# Fitting a minibinder to 3-dehydroquinate dehydratase

A surface that mixes nonpolar side chains, charged groups and the edge of a β-sheet poses a chemical problem: covering it displaces water, and every polar group buried along the way needs a new partner. A 75-residue minibinder faced such a site on 3-dehydroquinate dehydratase. All structures and binding effects here were computed rather than measured, and may be mistaken.

Target sequence: MRELLLLNGPNLGILGRREPEVYGTDTLADIEEAVAEVVSERGWKVRSHQYDSEGDLVRTVNANPDTAGAVVNPGALMMAGWSLRDALAAYPRPWIEVHISNVWAREQFRHASVTGPVASGVIFGLGTDGYRLAARALLGLVAD

Starting binder: SLFNLDFVIEIASEILGPIEEVRYGEEDDYDEDGKKTGTIPYAKIRVEKHKSKYAEFMTKTGKYMVPIFKDEDEN

Predicted complex (target, then binder):
């Protein structure tokens, strides 16, 4: 039985309550359910974690090399999460970076990324659909 | 399986809903010294859910997928 690792970084624990014009009204539980629905077509399960600490995210990536692939929203760690970037570069399976908002339409400093270059792909600006699309893409990347 | 644009379009239709338009193209690929190393295929799709915008998908054999919704008027 294969599992998808779903990671959400700093401040993503309060989704549904922050800046609904930017992030929408979906909660982490809504996102987890949406991803689980997508991967259930192949009997996969979801292993989901959210941490505000980069250290906890690093530990989780390193502790889960047995997952078939990962969907990661690093939040602001996209710009400065060198430790997370290194952990993800060592992760042995495909992983896709997701952002709810369109980072290109935001502040200039968000346009540089340390995590994106080591991802299998990057999706942003699609809200919860971005997570669903990432999960579906991983099903295609991971051969039966 | 490696990603290709046809697969990305297929999963986009499944997740984002009906696709109204697809445009294909290629962009030049460069190394860190600015030297052209080849091309990167891309697709722009417009879906009913976001009729005035395109999601751009770019791939470089197993490396990239970058969907960005843009208005028709955006650069």
């Amino acid at each position: 039985m294969r599992e998808l690792l779903l990671l959400n970084g700093p401040n993503l624990g309060i989704l549904g309550r922050r800046e609904p014009e930017v992030y929408g009204t979906d909660t982490l539980a809504d996102i987890e359910e949406a991803v689980a629905e997508v991967v259930s077509e192949r009997g996969w399960k979801v292993r989901s974690h959210q941490y505000d600490s980069e250290g906890d995210l690093v530990r989780t990536v390193n502790a889960n090399p047995d997952t078939a692939g990962a969907v990661v929203n690093p939040g602001a760690l996209m710009m400065a999460g060198w430790s997370l970037r290194d952990a993800l570069a060592a992760y042995p399976r495909p992983w896709i970076e997701v952002h709810i908002s369109n980072v290109w339409a935001r502040e200039q400093f968000r346009h540089a990324s340390v995590t994106g270059p080591v991802a299998s792909g990057v999706i942003f600006g699609l809200g919860t659909d971005g997570y669903r699309l990432a999960a579906r893409a991983l099903l295609g990347l991971v051969a039966d | 399986s490696l990603f290709n644009l046809d697969f990305v379009i297929e999963i986009a239709s499944e997740i984002l809903g009906p696709i109204e338009e697809v445009r294909y193209g290629e962009e030049d690929d460069y190394d860190e010294d600015g030297k052209k190393t080849g091309t990167i295929p891309y697709a722009k799709i417009r879906v009913e859910k976001h009729k005035s915008k395109y999601a751009e998908f770019m791939t470089k054999t197993g490396k990239y997928m970058v969907p960005i919704f843009k208005d028709e008027d955006e650069n």

Initially, the binder's Phe3, Ile11 and Ile15 lay against the target helix bearing Leu133, Ala137 and Leu141. Binder Glu14 and Lys49 formed salt bridges with target Arg136 and Asp129, respectively, while the binder's fourth strand ran beside target Val122 to Phe124.

Each design was made from, and compared with, the best binder so far, called the template. Mutations always refer to the binder, and residues numbered above 75 belong to the target.

## The fourth strand and the loops

The first design, H50Y, was predicted to bind more tightly and became the template. Binder His50, in a loop, had lacked a stable partner, whereas tyrosine rested on Leu126 and hydrogen-bonded to Asp129. A ring tipped with a hydroxyl plausibly suited these nonpolar and acidic neighbours, outweighing the loss of binder Ile15's backbone hydrogen bond to Arg132.

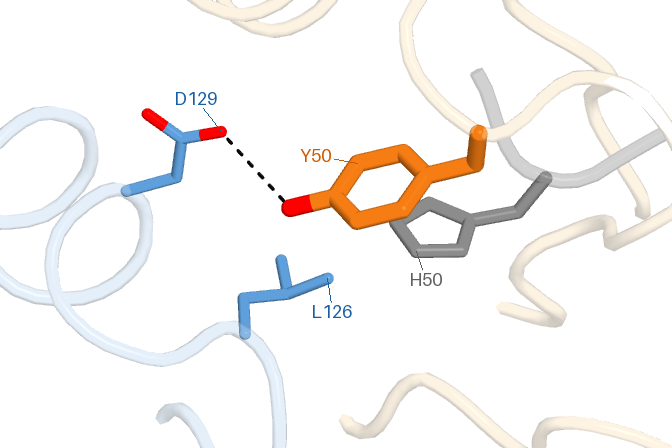
H50Y beside target Leu126 and Asp129, with the old side chain in gray, the new one in orange and target residues in blue. Each close-up shows one of several predicted models, with close polar atoms joined by dashes; the text goes by what most predictions agree on, which may be fewer bonds.

Y64L+P67K, in the fourth strand, was expected to help and was also kept. Binder Tyr64 had only grazed the target, but in a shifted pose Leu64 formed backbone hydrogen bonds with Ser120 and Val122. Lys67 gave up the proline's contact with Leu126 and merely brushed Phe124. Better strand pairing was a likely cause, although either mutation could have enabled it: leucine is smaller than tyrosine, and proline distorts strands.

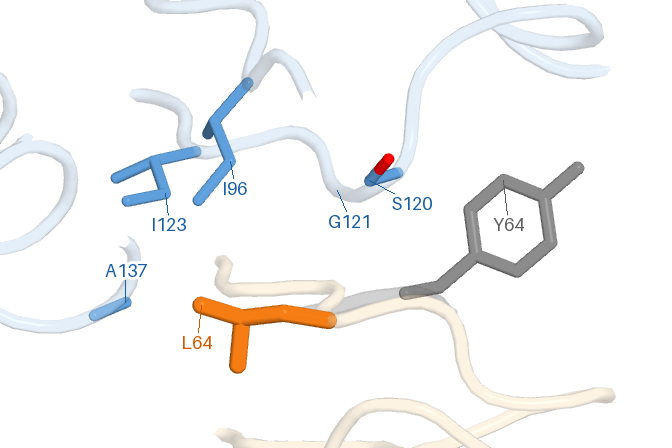
Y64L, with the old binder laid onto the new pose, near target Ile96, Ser120, Ile123 and Ala137.

K63A was predicted to be neutral, leaving the template unchanged. Alanine lost the lysine's hydrogen bond to the Pro117 backbone and its contact with Ser120. The binder moved, bringing its Ala55 against Gly125 and Leu126 and pairing its Glu56 backbone with Phe124, which may have compensated.

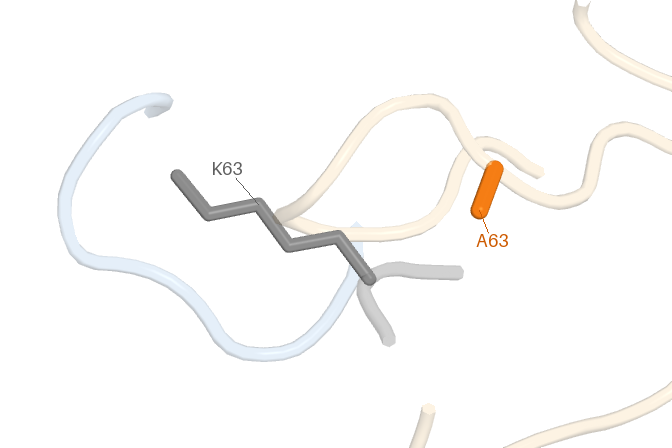
K63A, with the old binder laid onto the new pose and no target residue near enough to draw.

The loop mutations L2E+G62Q ranked far lower and were discarded. Binder Leu2 had leaned on Leu141, and Gly62 had skimmed Ser120. Neither replacement held a contact, and the pose changed. Lost nonpolar packing, lost glycine flexibility or both could have been responsible.

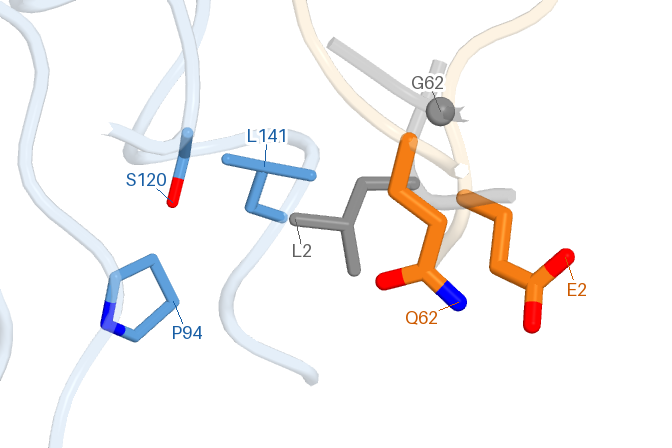
L2E+G62Q with target Pro94, Ser120 and Leu141.

G34E+Y50D+L64E was predicted to be strongly deleterious. No reliable arrangement of the complex emerged, so only the old contacts offered clues. Binder Gly34 had had none, but Y50D replaced the partner of Asp129 with a like charge, and L64E put an acid into the paired strand near nonpolar target residues.

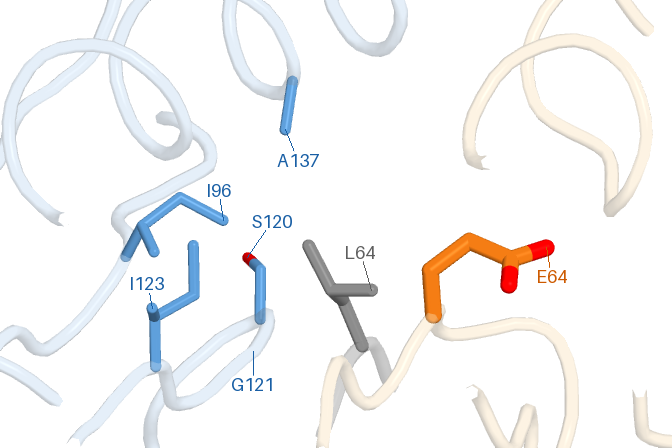
L64E among target Ile96, Ser120, Gly121, Ile123 and Ala137.

Y50I+F57K+V66Y was expected to hurt severely, and again the binder could not be placed with confidence. Isoleucine lacked the hydroxyl that had reached Asp129. Binder Val66 had paired with Val122 and Phe124 while touching Ile123 and Leu133, where tyrosine may have been too bulky. Phe57 had made no lasting target contact, though a charge there might have disturbed the binder's fold.

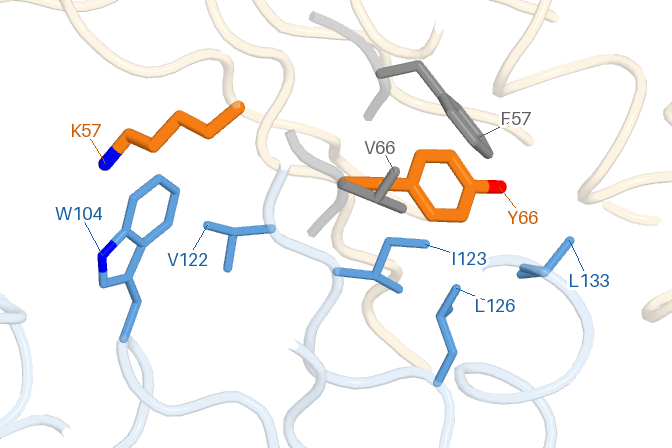
V66Y and F57K with target Trp104, Val122, Ile123, Leu126 and Leu133.

## The helix and the binder's sheet

F7Q ranked about level with the template and was not adopted. Glutamine gave up this helix position's contacts with Ala137 and Gly140, and binder Ile15 lost its hydrogen bond to Arg132. The ring apparently contributed little, or its loss was offset as binder Glu14 parted from the like-charged target Glu41.

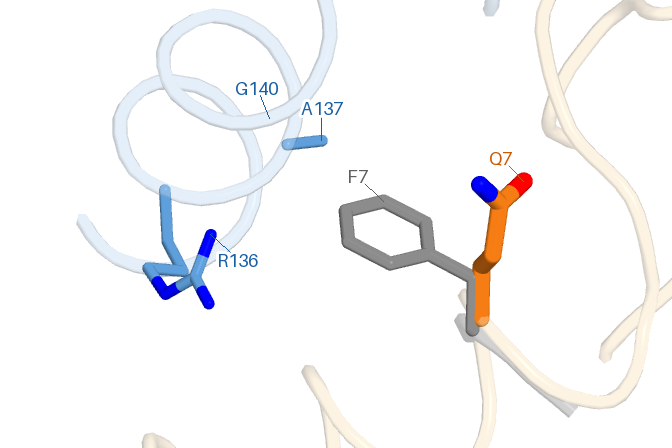
F7Q beside target Arg136, Ala137 and Gly140.

I15E+I68K was predicted to diminish binding greatly. In the helix, Glu15 still touched Arg132, Leu133 and Arg136, and even added salt bridges to the arginines. In the fourth strand, Lys68 retained Leu126 but lost Gly125 and a backbone hydrogen bond to Asn102. Stripping water from charged groups is costly, and the salt bridges may not have repaid it, but the two mutations' effects could not be separated.

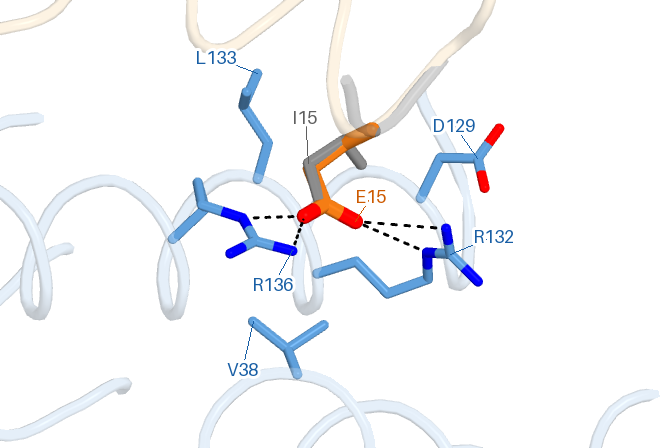
I15E with target Val38, Asp129, Arg132, Leu133 and Arg136.

E56V+T59I, in the third strand, was predicted to be beneficial and entered the template. Neither position held a target contact before or after, although binder Lys67 gained one with Ala105. The contacts thus explained little; valine and isoleucine favor β-strands and may have steadied the binder's sheet.

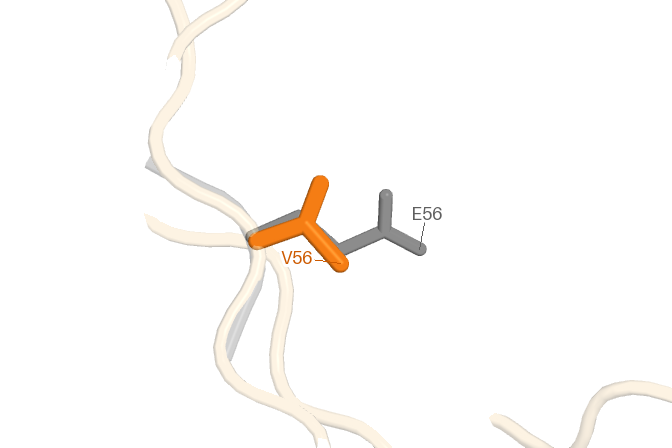
E56V, with no target residue near enough to draw.

With I11P, the binder was predicted to bind far more weakly. Its Ile11 had nestled among Leu133, Arg136 and Ala137, whereas proline reached only Arg136. The pose shifted, and binder Phe3, Phe7 and Ile15 each lost an interaction. Lacking an amide hydrogen, proline probably distorted the helix as well as covering less of the target.

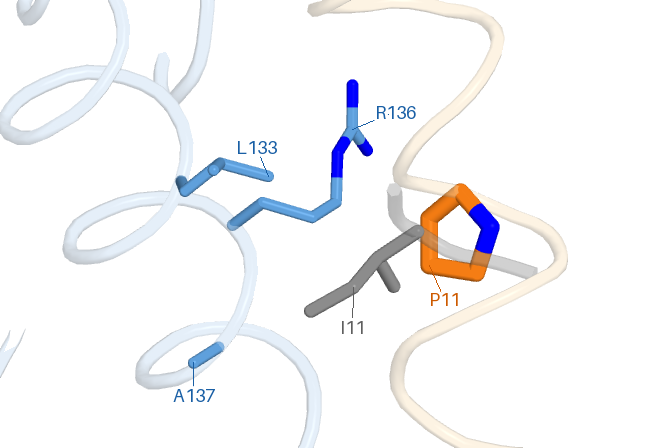
I11P against target Leu133, Arg136 and Ala137.

## The strand edge and its flanks

S13A+I68A was expected to make little difference and was not retained. Helix position 13 had no stable target contact in either form. Binder Ala68 preserved the isoleucine's interactions with Asn102, Gly125 and Leu126 and added backbone pairing with Phe124, suggesting that a large side chain was unnecessary there.

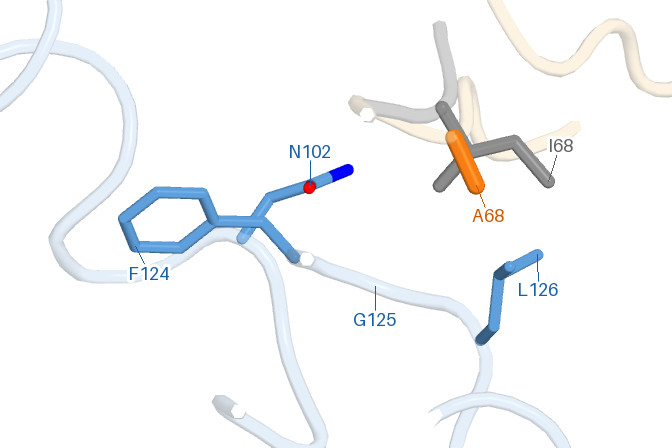
I68A with target Asn102, Phe124, Gly125 and Leu126.

V66F+I68L ranked lower than the template. Binder Phe66 kept the valine's contacts with Val122 and Ile123 but no longer paired with Phe124, while Leu68 left Gly125 and Leu126 and only grazed Asn102. Both mutations preserved nonpolar character, so shape was the likelier problem.

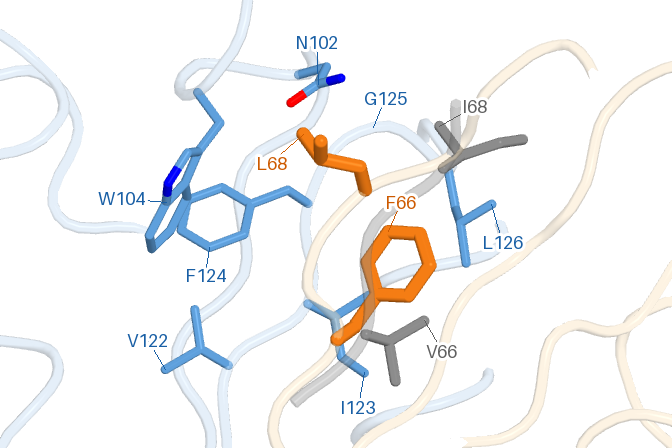
V66F+I68L with target Asn102, Trp104 and Val122 through Leu126.

For F3A+K49R, the predicted effect was strongly deleterious. Binder Phe3 had spanned Ser120, Ala137 and Leu141, none of which alanine held. Arg49 maintained the lysine's salt bridge with Asp129, making the missing ring the more probable cause, although F3A was never tested alone.

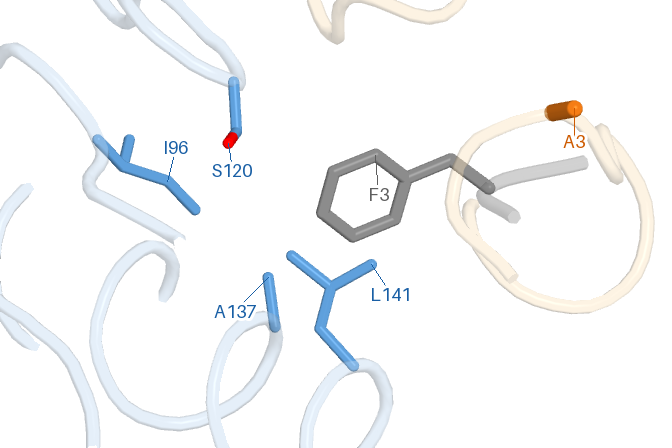
F3A near target Ile96, Ser120, Ala137 and Leu141.

V56I+L64E was predicted to diminish binding sharply. Binder position 56 still had no target partner, but Glu64 lost the leucine's backbone pairing with Ser120 and Val122. As the pose moved, binder Phe3 and Lys63 also left Ser120. Glutamate may have resisted burial beside Ile123 and Ala137, illustrating how backbone hydrogen bonds can depend on the attached side chain.

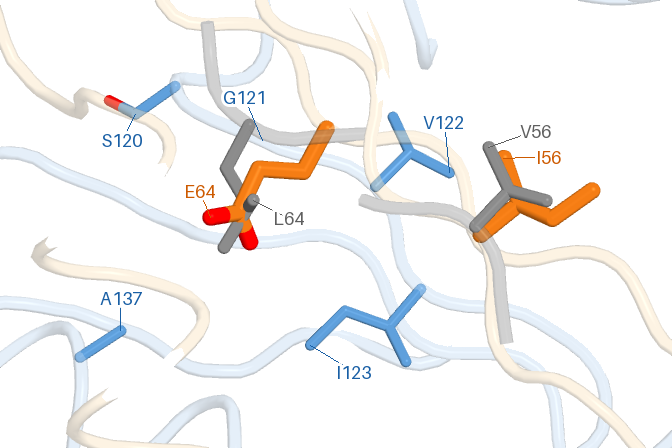
V56I+L64E with target Ser120 through Ile123, and Ala137.

E20I+R23E+I68A was predicted to boost binding and became the template. Ala68 again kept the isoleucine's contacts and added pairing with Phe124. Binder Lys53 gained a hydrogen bond to the Gly125 backbone, while some packing, including that of Tyr50 on Leu126, disappeared. Since I68A had been neutral alongside S13A, the first-strand mutations at 20 and 23 may have contributed, but neither position had a target contact to explain how.

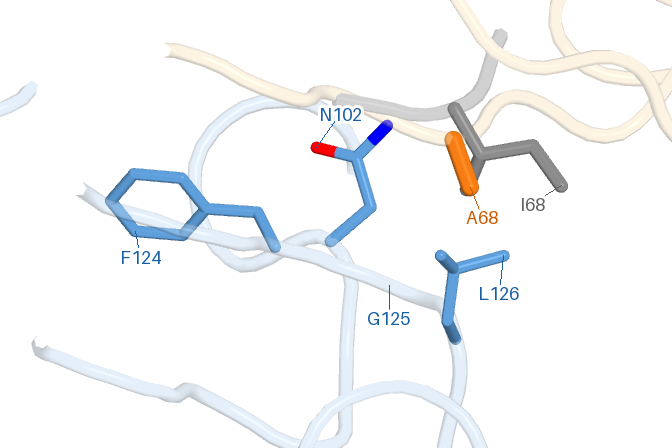
I68A beside target Asn102 and Phe124 through Leu126.

L64Q+A68I ranked far lower. Binder Gln64 lost the pairing with Ser120 and Val122, and in the altered pose Ile68 lost the alanine's hydrogen bonds and scarcely reached Phe124 and Leu126. Isoleucine had served at 68 in earlier templates, so suspicion fell on glutamine: even an uncharged polar residue seemed ill suited to position 64.

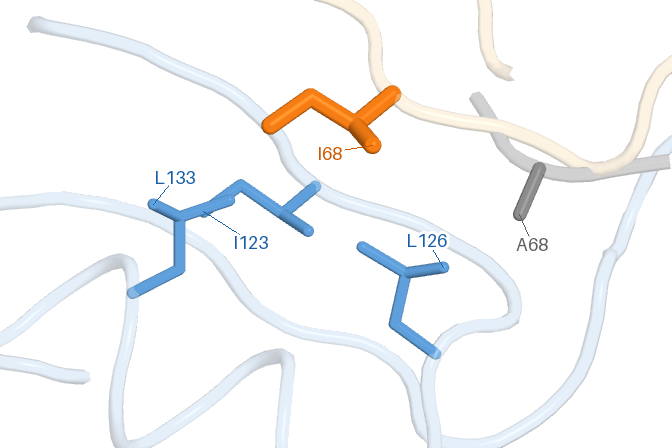
A68I, with the old binder laid onto the new pose, near target Ile123, Leu126 and Leu133.

## The whole interface

The best design carried E20I+R23E+H50Y+E56V+T59I+Y64L+P67K+I68A. It ranked far higher than the starting binder, and its interface was predicted with confidence.

Final binder: SLFNLDFVIEIASEILGPIIEVEYGEEDDYDEDGKKTGTIPYAKIRVEKYKSKYAVFMIKTGKLMVKAFKDEDEN

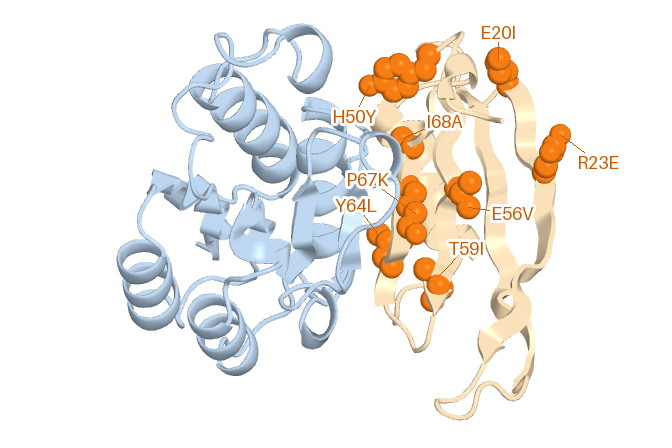
The final complex, with the target in pale blue, the binder in pale orange and side chains that differ from the start as orange spheres.

The predictions favored a binder strand paired with target Ser120, Val122 and Phe124, carrying modest nonpolar side chains: leucine at 64, valine at 66 and alanine, or isoleucine, at 68. Against the target helix, they favored an aromatic residue at binder position 3 and aliphatic ones at 11 and 15. Around these, binder Lys49 and Tyr50 supplied partners for Asp129, and Glu14 for Arg136. Valine at 56 with isoleucine at 59 appeared to help indirectly, while positions 7 and 63 each tolerated the replacement tried.

Though mostly drawn from combined mutations, the predictions argued against charged or strongly polar residues at binder position 64, aromatic bulk at 66, removal of the rings at 3 and 50, proline in the helix, and trading nonpolar packing for charge, even where a salt bridge could form.